Biochemist: What is the target, and where does the binder sit on it?

Structural biologist: It is a transcriptional regulator from an unclassified Streptomyces, possibly just one domain of the protein. The site is mostly helical, with leucines, a methionine and a tryptophan among several arginines. Everything said here about binding, structures and outcomes alike, is computed rather than measured.

Biochemist: The target sequence is: MPEHRPGRALATDEPGRIPALVSSCRLRLARLLAEMIPGARTLYVTLRGPAGAWPNPHGTAHDAAGRRIPLSRLQARTAARWTLRAFPEADWDQDHTFELRTGLLLRTPAPQAIASGGR

The starting design, a 69-residue minibinder, is: VRRRFFDSEDGRAFIRFMRRVARRHGLPDATIRAFLGALETFVSGRDPEDAFDYFEELLDFFADLVLHN

Predicted complex (target, then binder):
């Protein structure tokens, strides 16, 4: 009975504590995707997928060594869709990388386009 | 029975993944069987792209159960 702190705005005073459900959901998603794609450390998510008209959600997974993990079309689309739904505030005109250890979404600078020499 | 998604290792691995996660979240075995059976029915007789249209909603529902409950 003393543990129920109903007026304990403690969780509402600090944003990091209040959205624990939201960050817990994102961490749960990261774990779910790591189970779907064994060995995956990161998931690169784009709406410019190779196999359809834009926008085409597509995921690309890499392991801890940075090696690409082959995905089925179902995995690539489902992982991307679930990530999009979990981060509706992100600007999906930009590509993003979902870190599966932390549940953090990072904007991915377009290094693939720049890595070929900036054109 | 189609020999596309569920006849491949990728398809079987995806089904095992879903069953493992559903069981871990306390779904009754009968519910898991019904859900996976519905997925197989929607995929049977269709191209994977067509089946995707039908069970995207089922996959989203599954994710919502796992992520929010």
């Amino acid at each position: 009975m003393p543990e129920h702190r109903p007026g304990r705005a403690l969780a509402t005073d600090e944003p990091g504590r209040i959205p624990a459900l939201v960050s817990s959901c994102r961490l749960r998603l990261a774990r779910l995707l790591a189970e779907m794609i064994p060995g995956a450390r990161t998931l690169y998510v784009t709406l410019r997928g190779p196999a359809g008209a834009w926008p085409n959600p597509h995921g690309t997974a890499h392991d801890a060594a940075g090696r690409r993990i082959p995905l089925s079309r179902l995995q690539a689309r489902t992982a991307a869709r679930w990530t999009l739904r979990a981060f509706p505030e992100a600007d999906w005109d930009q590509d993003h990388t979902f870190e599966l250890r932390t549940g953090l979404l990072l904007r991915t600078p377009a290094p693939q386009a720049i890595a070929s020499g900036g054109r | 029975v189609r020999r596309r998604f569920f006849d491949s290792e990728d398809g079987r691995a995806f089904i095992r993944f879903m069953r493992r996660v559903a069981r871990r979240h306390g779904l009754p075995d009968a519910t898991i069987r019904a859900f996976l059976g519905a997925l197989e029915t929607f995929v049977s007789g269709r191209d994977p792209e067509d089946a995707f249209d039908y069970f995207e909603e089922l996959l989203d529902f599954f994710a919502d159960l796992v992520l929010h409950n």

Each variant is made from the best design so far, the incumbent, and compared with it. What happens with p.Asp10Thr + p.Phe17Tyr?

Structural biologist: The pair is predicted to destabilize the complex greatly. Both positions lie in the binder's first helix, where Asp10 rests against target Ser72 and Phe17 against target Leu32, Glu35 and Met36. The variant cannot be placed reliably, so its contacts are unknown. A tyrosine hydroxyl may be unwelcome on that largely nonpolar patch, but either edit could be responsible.

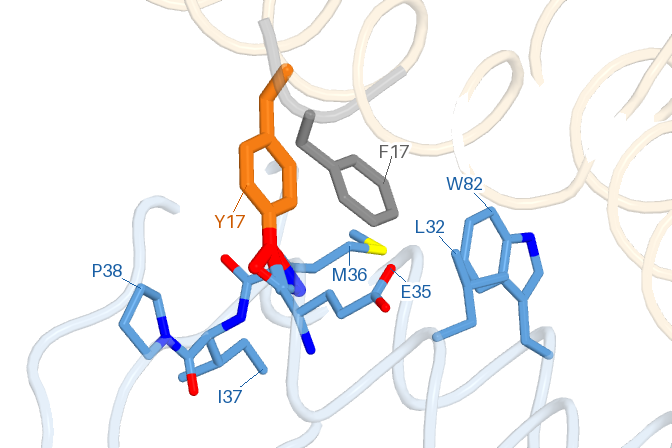
The p.Phe17Tyr edit, with the old side chain gray, the new one orange, and target Leu32, Glu35, Met36, Ile37, Pro38 and Trp82 blue. These views use one predicted model apiece and draw its polar contacts as dashes; some don't hold up in repeat predictions, and the text doesn't count them.

Biochemist: How does p.Phe55Tyr + p.Phe62Val fare, in the third helix?

Structural biologist: The modelled interaction gets weaker. Tyr55 touches target Leu74 just as phenylalanine does, but Val62 loses the hold that Phe62 has on target Trp82. Other contacts shift, with binder Phe17 reaching Trp82 and binder Phe14 leaving target Met36. The smaller side chain at 62 is a plausible cause, though it is not tested alone.

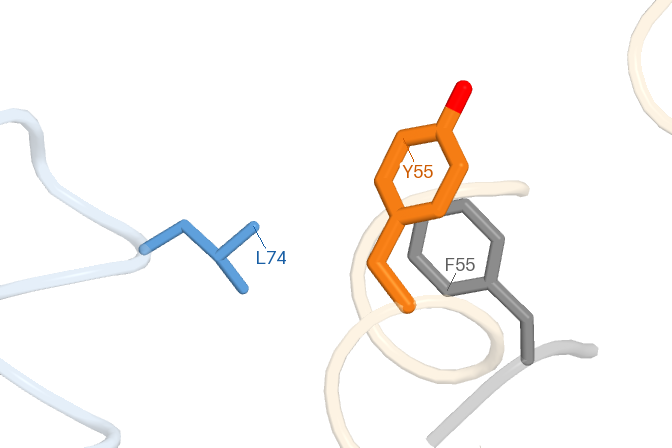
The p.Phe55Tyr edit beside target Leu74, with the old binder laid onto the new pose.

Biochemist: And p.Asp60Gly?

Structural biologist: That is a predicted loss. Asp60, in the binder's third helix, forms a salt bridge with target Arg81 and lies against Arg85. Glycine offers only a backbone hydrogen bond to Arg85, and a new bridge from binder Asp53 to target Arg77 does not make up the difference. The carboxylate probably suits these arginines, and glycine may also loosen the helix.

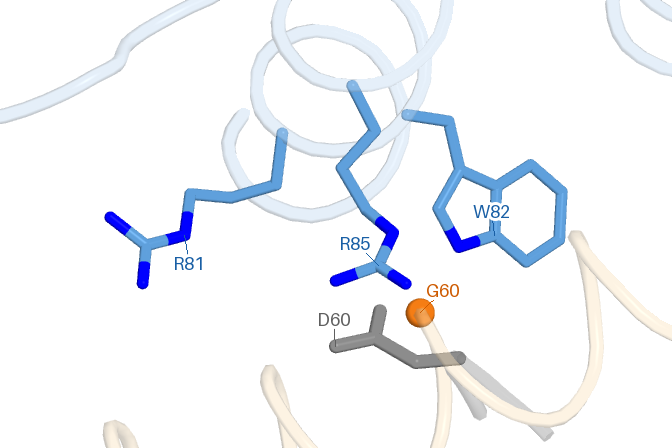
The p.Asp60Gly edit with target Arg81, Trp82 and Arg85.

Biochemist: What about p.Phe14Leu + p.Val21Ala, in the first helix?

Structural biologist: The predicted interaction is about the same, so the starting design stays. Leu14 keeps the ring's contacts with target Met36 and Leu74, while Ala21 only grazes target Leu32 and Glu35, where valine sits against Leu32. Contacts also appear elsewhere, including binder Leu59 on Leu74. Smaller nonpolar residues seem tolerated here, although opposing effects could be cancelling.

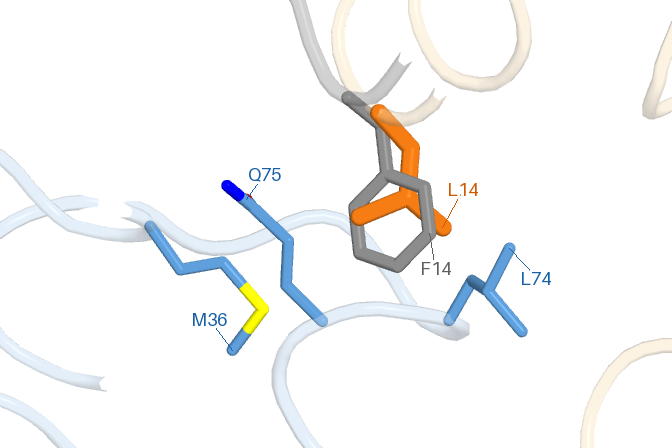
The p.Phe14Leu edit near target Met36, Leu74 and Gln75.

Biochemist: What comes of p.Phe17Val + p.Glu56Gln?

Structural biologist: A large predicted loss, with no dependable model of the complex. In the incumbent, Phe17 covers target Leu32, Glu35 and Met36, and Glu56 in the third helix pairs with target Arg77 and Arg81. The edits remove a ring and a charge together. Both variants that alter Phe17 fare badly, which hints that it matters, but neither isolates it.

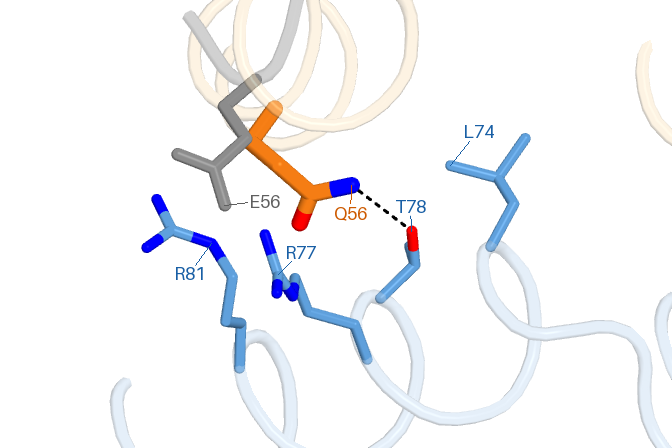
The p.Glu56Gln edit with target Leu74, Arg77, Thr78 and Arg81.

Biochemist: How about p.Phe14His + p.Pro48Met?

Structural biologist: The modelled interaction gets much weaker, and again no trustworthy arrangement emerges. Binder Phe14 lies on target Met36 and Leu74, whereas Pro48, early in the third helix, has no consistent partner. Polar histidine may suit that greasy patch less well than phenylalanine or leucine, but replacing the proline could also disturb the binder's own shape.

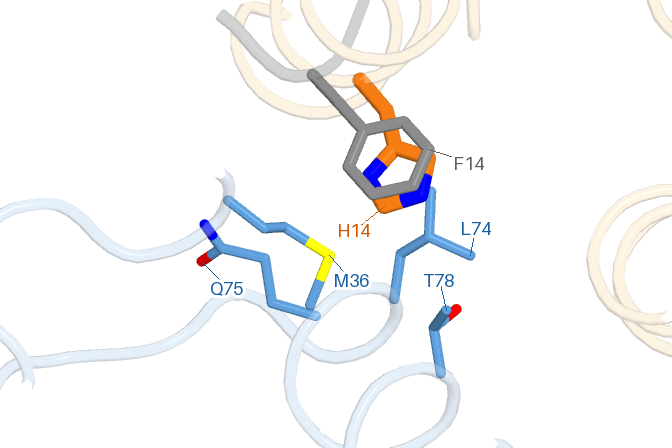
The p.Phe14His edit beside target Met36, Leu74, Gln75 and Thr78.

Biochemist: What does p.Glu56Leu do?

Structural biologist: It is predicted to stabilize the complex greatly, and this variant becomes the incumbent. The glutamate's salt bridges to target Arg77 and Arg81 give way to leucine packing against the same residues. Arginine has a hydrocarbon stem beneath its charged tip, and covering those stems may be worth more here than pairing charges, which costs the glutamate some of its hydration. Binder Glu49 also gains a salt bridge with target Arg73, and binder Leu67 reaches target Leu32.

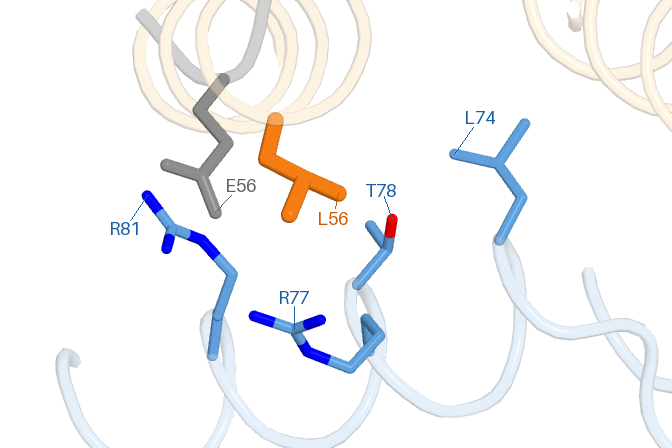
The p.Glu56Leu edit with target Leu74, Arg77, Thr78 and Arg81.

Biochemist: And p.Phe14Met + p.Ala63Leu?

Structural biologist: A predicted gain, so both edits join Leu56 in the incumbent. Met14 keeps target Met36, Leu74 and Gln75 but not Thr78, all of which Phe14 touches once Leu56 is present. In the third helix, Leu63 retains alanine's contact with target Trp82 and extends to target Leu29, which binder Leu67 gives up. Leucine may fill that nonpolar space better, but the credit cannot be divided between the edits.

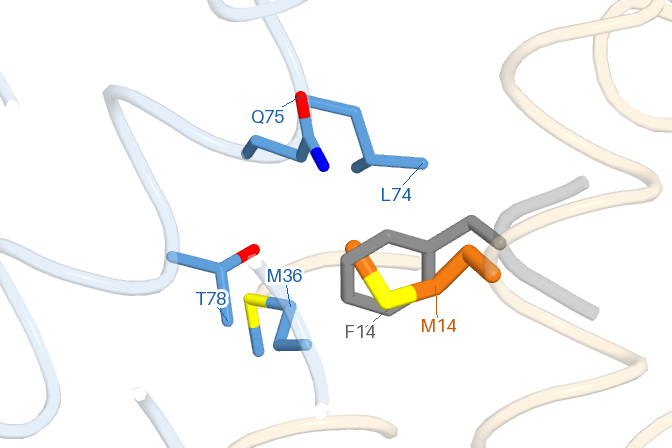
The p.Phe14Met edit near target Met36, Leu74, Gln75 and Thr78.

Biochemist: What is the outcome for p.Phe5Tyr + p.Leu59Gly?

Structural biologist: It is predicted to destabilize the complex. Position 5, in a binder loop, has no lasting target contact in either the incumbent or the variant. Leu59, in the third helix, nestles against target Thr78 and Trp82, whereas glycine makes only a backbone hydrogen bond to Trp82. That points toward position 59, though this pair alone cannot settle it.

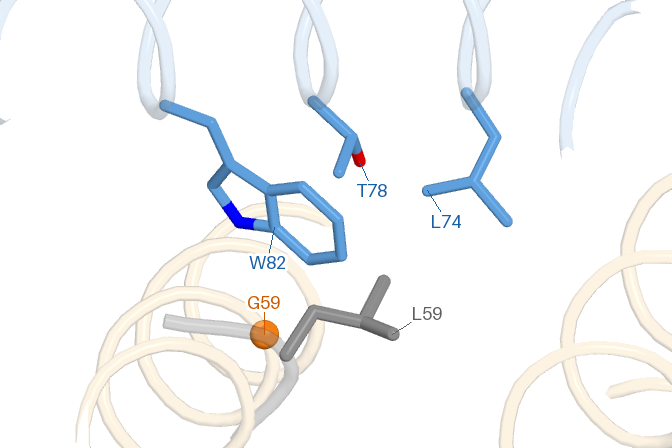
The p.Leu59Gly edit with target Leu74, Thr78 and Trp82.

Biochemist: Then what about p.Leu59Gly by itself?

Structural biologist: The modelled interaction again gets weaker, so this edit is enough for a loss. The same backbone bond replaces leucine's packing, and binder Asp60 loses its hydrogen bond to target Trp82. Binder Phe62 now meets that tryptophan without rescuing the design. An emptied space and a more flexible helix are both reasonable explanations.

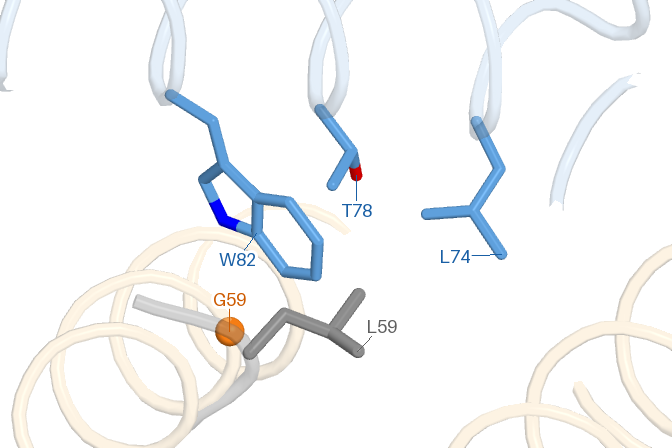
The lone p.Leu59Gly edit beside target Leu74, Thr78 and Trp82.

Biochemist: How does p.Glu40Lys fare, in the second helix?

Structural biologist: Predicted binding is essentially unchanged, and the edit is not kept. Neither side chain engages the target consistently, which probably explains why reversing the charge matters so little. Binder Phe17 slips off target Leu32 at no evident cost.

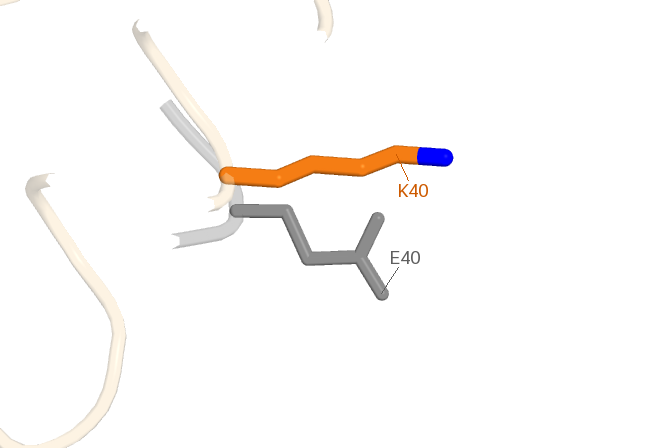
The p.Glu40Lys edit, with no target residue close enough to be drawn.

Biochemist: And p.Phe55Met + p.Leu59Gly?

Structural biologist: That gives a predicted loss. Met55 takes over the ring's contact with target Leu74, while Gly59 again trades packing on target Thr78 and Trp82 for a backbone hydrogen bond. Binder Met14 picks up Thr78, yet the outcome resembles that of Gly59 alone, so methionine at 55 shows no sign of compensating.

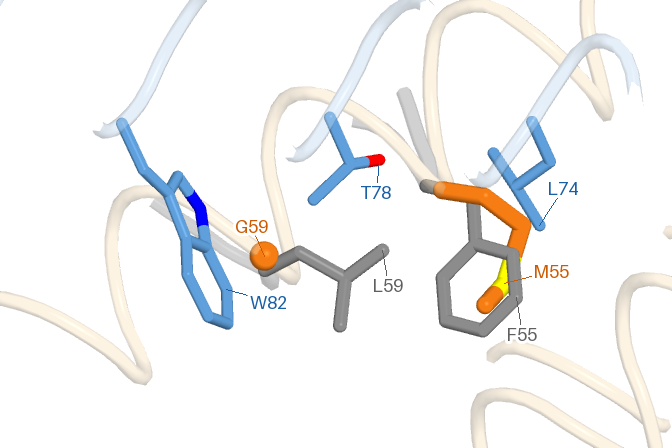
The p.Leu59Gly and p.Phe55Met edits with target Leu74, Thr78 and Trp82.

Biochemist: What happens with p.Arg24Lys, in the first helix?

Structural biologist: The modelled interaction holds level, and the incumbent stays. Lysine forms a salt bridge with target Glu35 just as arginine does, suggesting that either long, positive side chain can serve here.

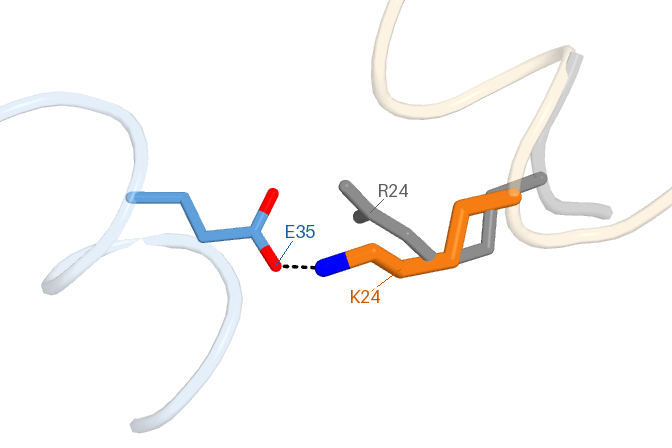
The p.Arg24Lys edit beside target Glu35.

Biochemist: What about p.Glu57Asp, in the third helix?

Structural biologist: There is no appreciable predicted change, so Glu57 remains. The glutamate only brushes target Arg81, while aspartate forms a salt bridge with it. The contacts do not explain why this brings nothing, though Arg81 already has an acidic partner in binder Asp60.

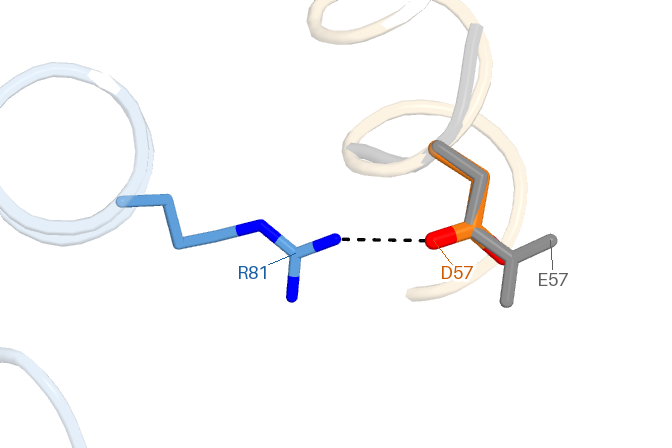
The p.Glu57Asp edit near target Arg81.

Biochemist: And p.Val66Ile, toward the end of that helix?

Structural biologist: The complex is predicted to be about as stable as before, and the edit is left behind. Isoleucine keeps valine's contact with target Leu32 and adds a backbone hydrogen bond to target Arg28, while binder Phe17 loses Leu32. These small changes may offset one another.

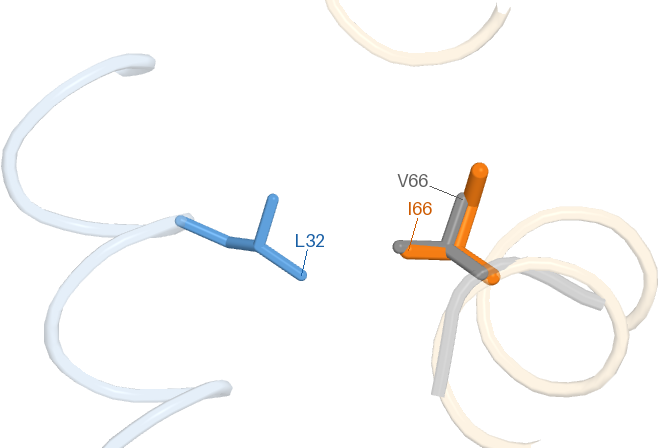
The p.Val66Ile edit beside target Leu32.

Biochemist: How does p.Val21Met + p.Leu56Tyr turn out?

Structural biologist: It is predicted to destabilize the complex severely, even though both new residues touch more of the target. Met21 adds target Glu35 to Leu32, and Tyr56 adds target Leu74 and Thr78 to Arg77 and Arg81. However, binder Phe52 loses target Arg73 and Leu74, and binder Glu49 loses its bridge to Arg73. The bulky tyrosine may push that end of the helix away, though Met21 could contribute.

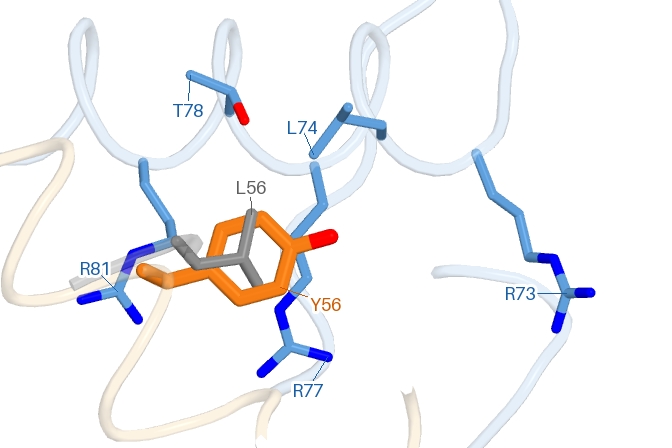
The p.Leu56Tyr edit with target Arg73, Leu74, Arg77, Thr78 and Arg81.

Biochemist: What does p.Leu59Tyr do?

Structural biologist: The modelled interaction gets far weaker. Tyrosine touches target Thr78 and Trp82 as leucine does, and binder Met14 shifts from target Gln75 to Thr78, so the contacts alone do not account for it. With glycine also unfavorable, I infer that this position needs a nonpolar side chain of about leucine's size.

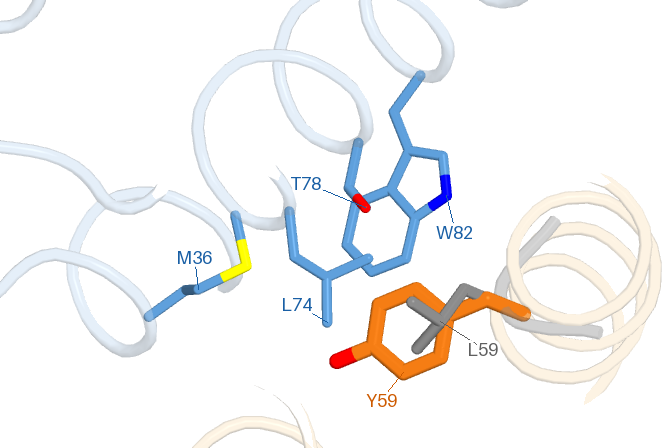
The p.Leu59Tyr edit near target Met36, Leu74, Thr78 and Trp82.

Biochemist: And p.Phe52Arg?

Structural biologist: A large predicted loss. Phe52, in the binder's third helix, lies across target Arg73, Leu74 and Arg77, whereas arginine finds no stable partner. Binder Glu49 also loses its bridge to Arg73, and binder Phe17 leaves target Leu32. The edit probably both removes useful packing and brings a repelling charge near the target's arginines.

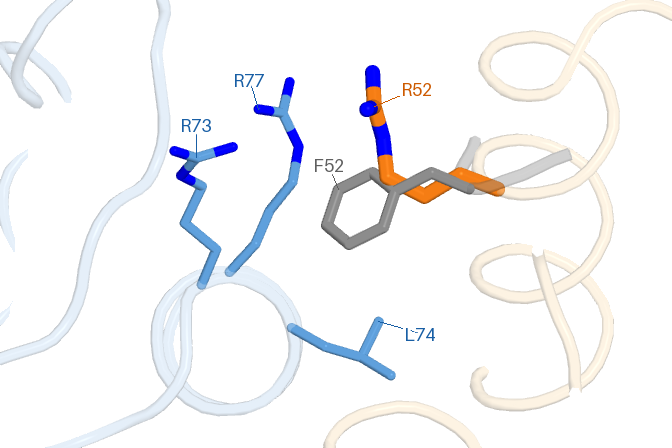
The p.Phe52Arg edit with target Arg73, Leu74 and Arg77.

Biochemist: Which design is best overall?

Structural biologist: The one carrying p.Phe14Met + p.Glu56Leu + p.Ala63Leu, a large predicted gain over the start, with a confidently modelled interface. Its sequence is: VRRRFFDSEDGRAMIRFMRRVARRHGLPDATIRAFLGALETFVSGRDPEDAFDYFLELLDFFLDLVLHN

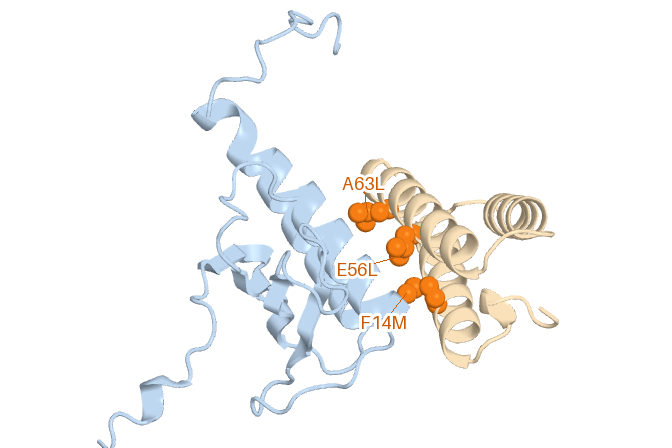
The whole final complex, with the target pale blue, the binder pale orange and the side chains that differ from the start as orange spheres.

Biochemist: So what does this target want from a binder?

Structural biologist: The predictions favor a nonpolar stripe along the binder's third helix: Phe52 against target Arg73, Leu74 and Arg77, Leu56 against Arg77 and Arg81, and Leu59 against Thr78 and Trp82. Single edits support each of these. Binder Leu63, by target Leu29 and Trp82, and Met14, by Met36 and Leu74, are favored as a pair. The binder's Phe17 ring also looks worth keeping, on less direct evidence.

Around that core, the models place complementary charges: binder Asp60 by target Arg81, Glu49 by Arg73, Asp64 by Arg85, and arginine or lysine at 24 by Glu35. They disfavor glycine at binder position 59 or 60, tyrosine at 59, arginine at 52 and, less certainly, tyrosine at 56 or histidine at 14. Extra contacts do not guarantee a predicted gain, and a target arginine does not always call for an acid: at position 56, the predictions much prefer leucine to glutamate.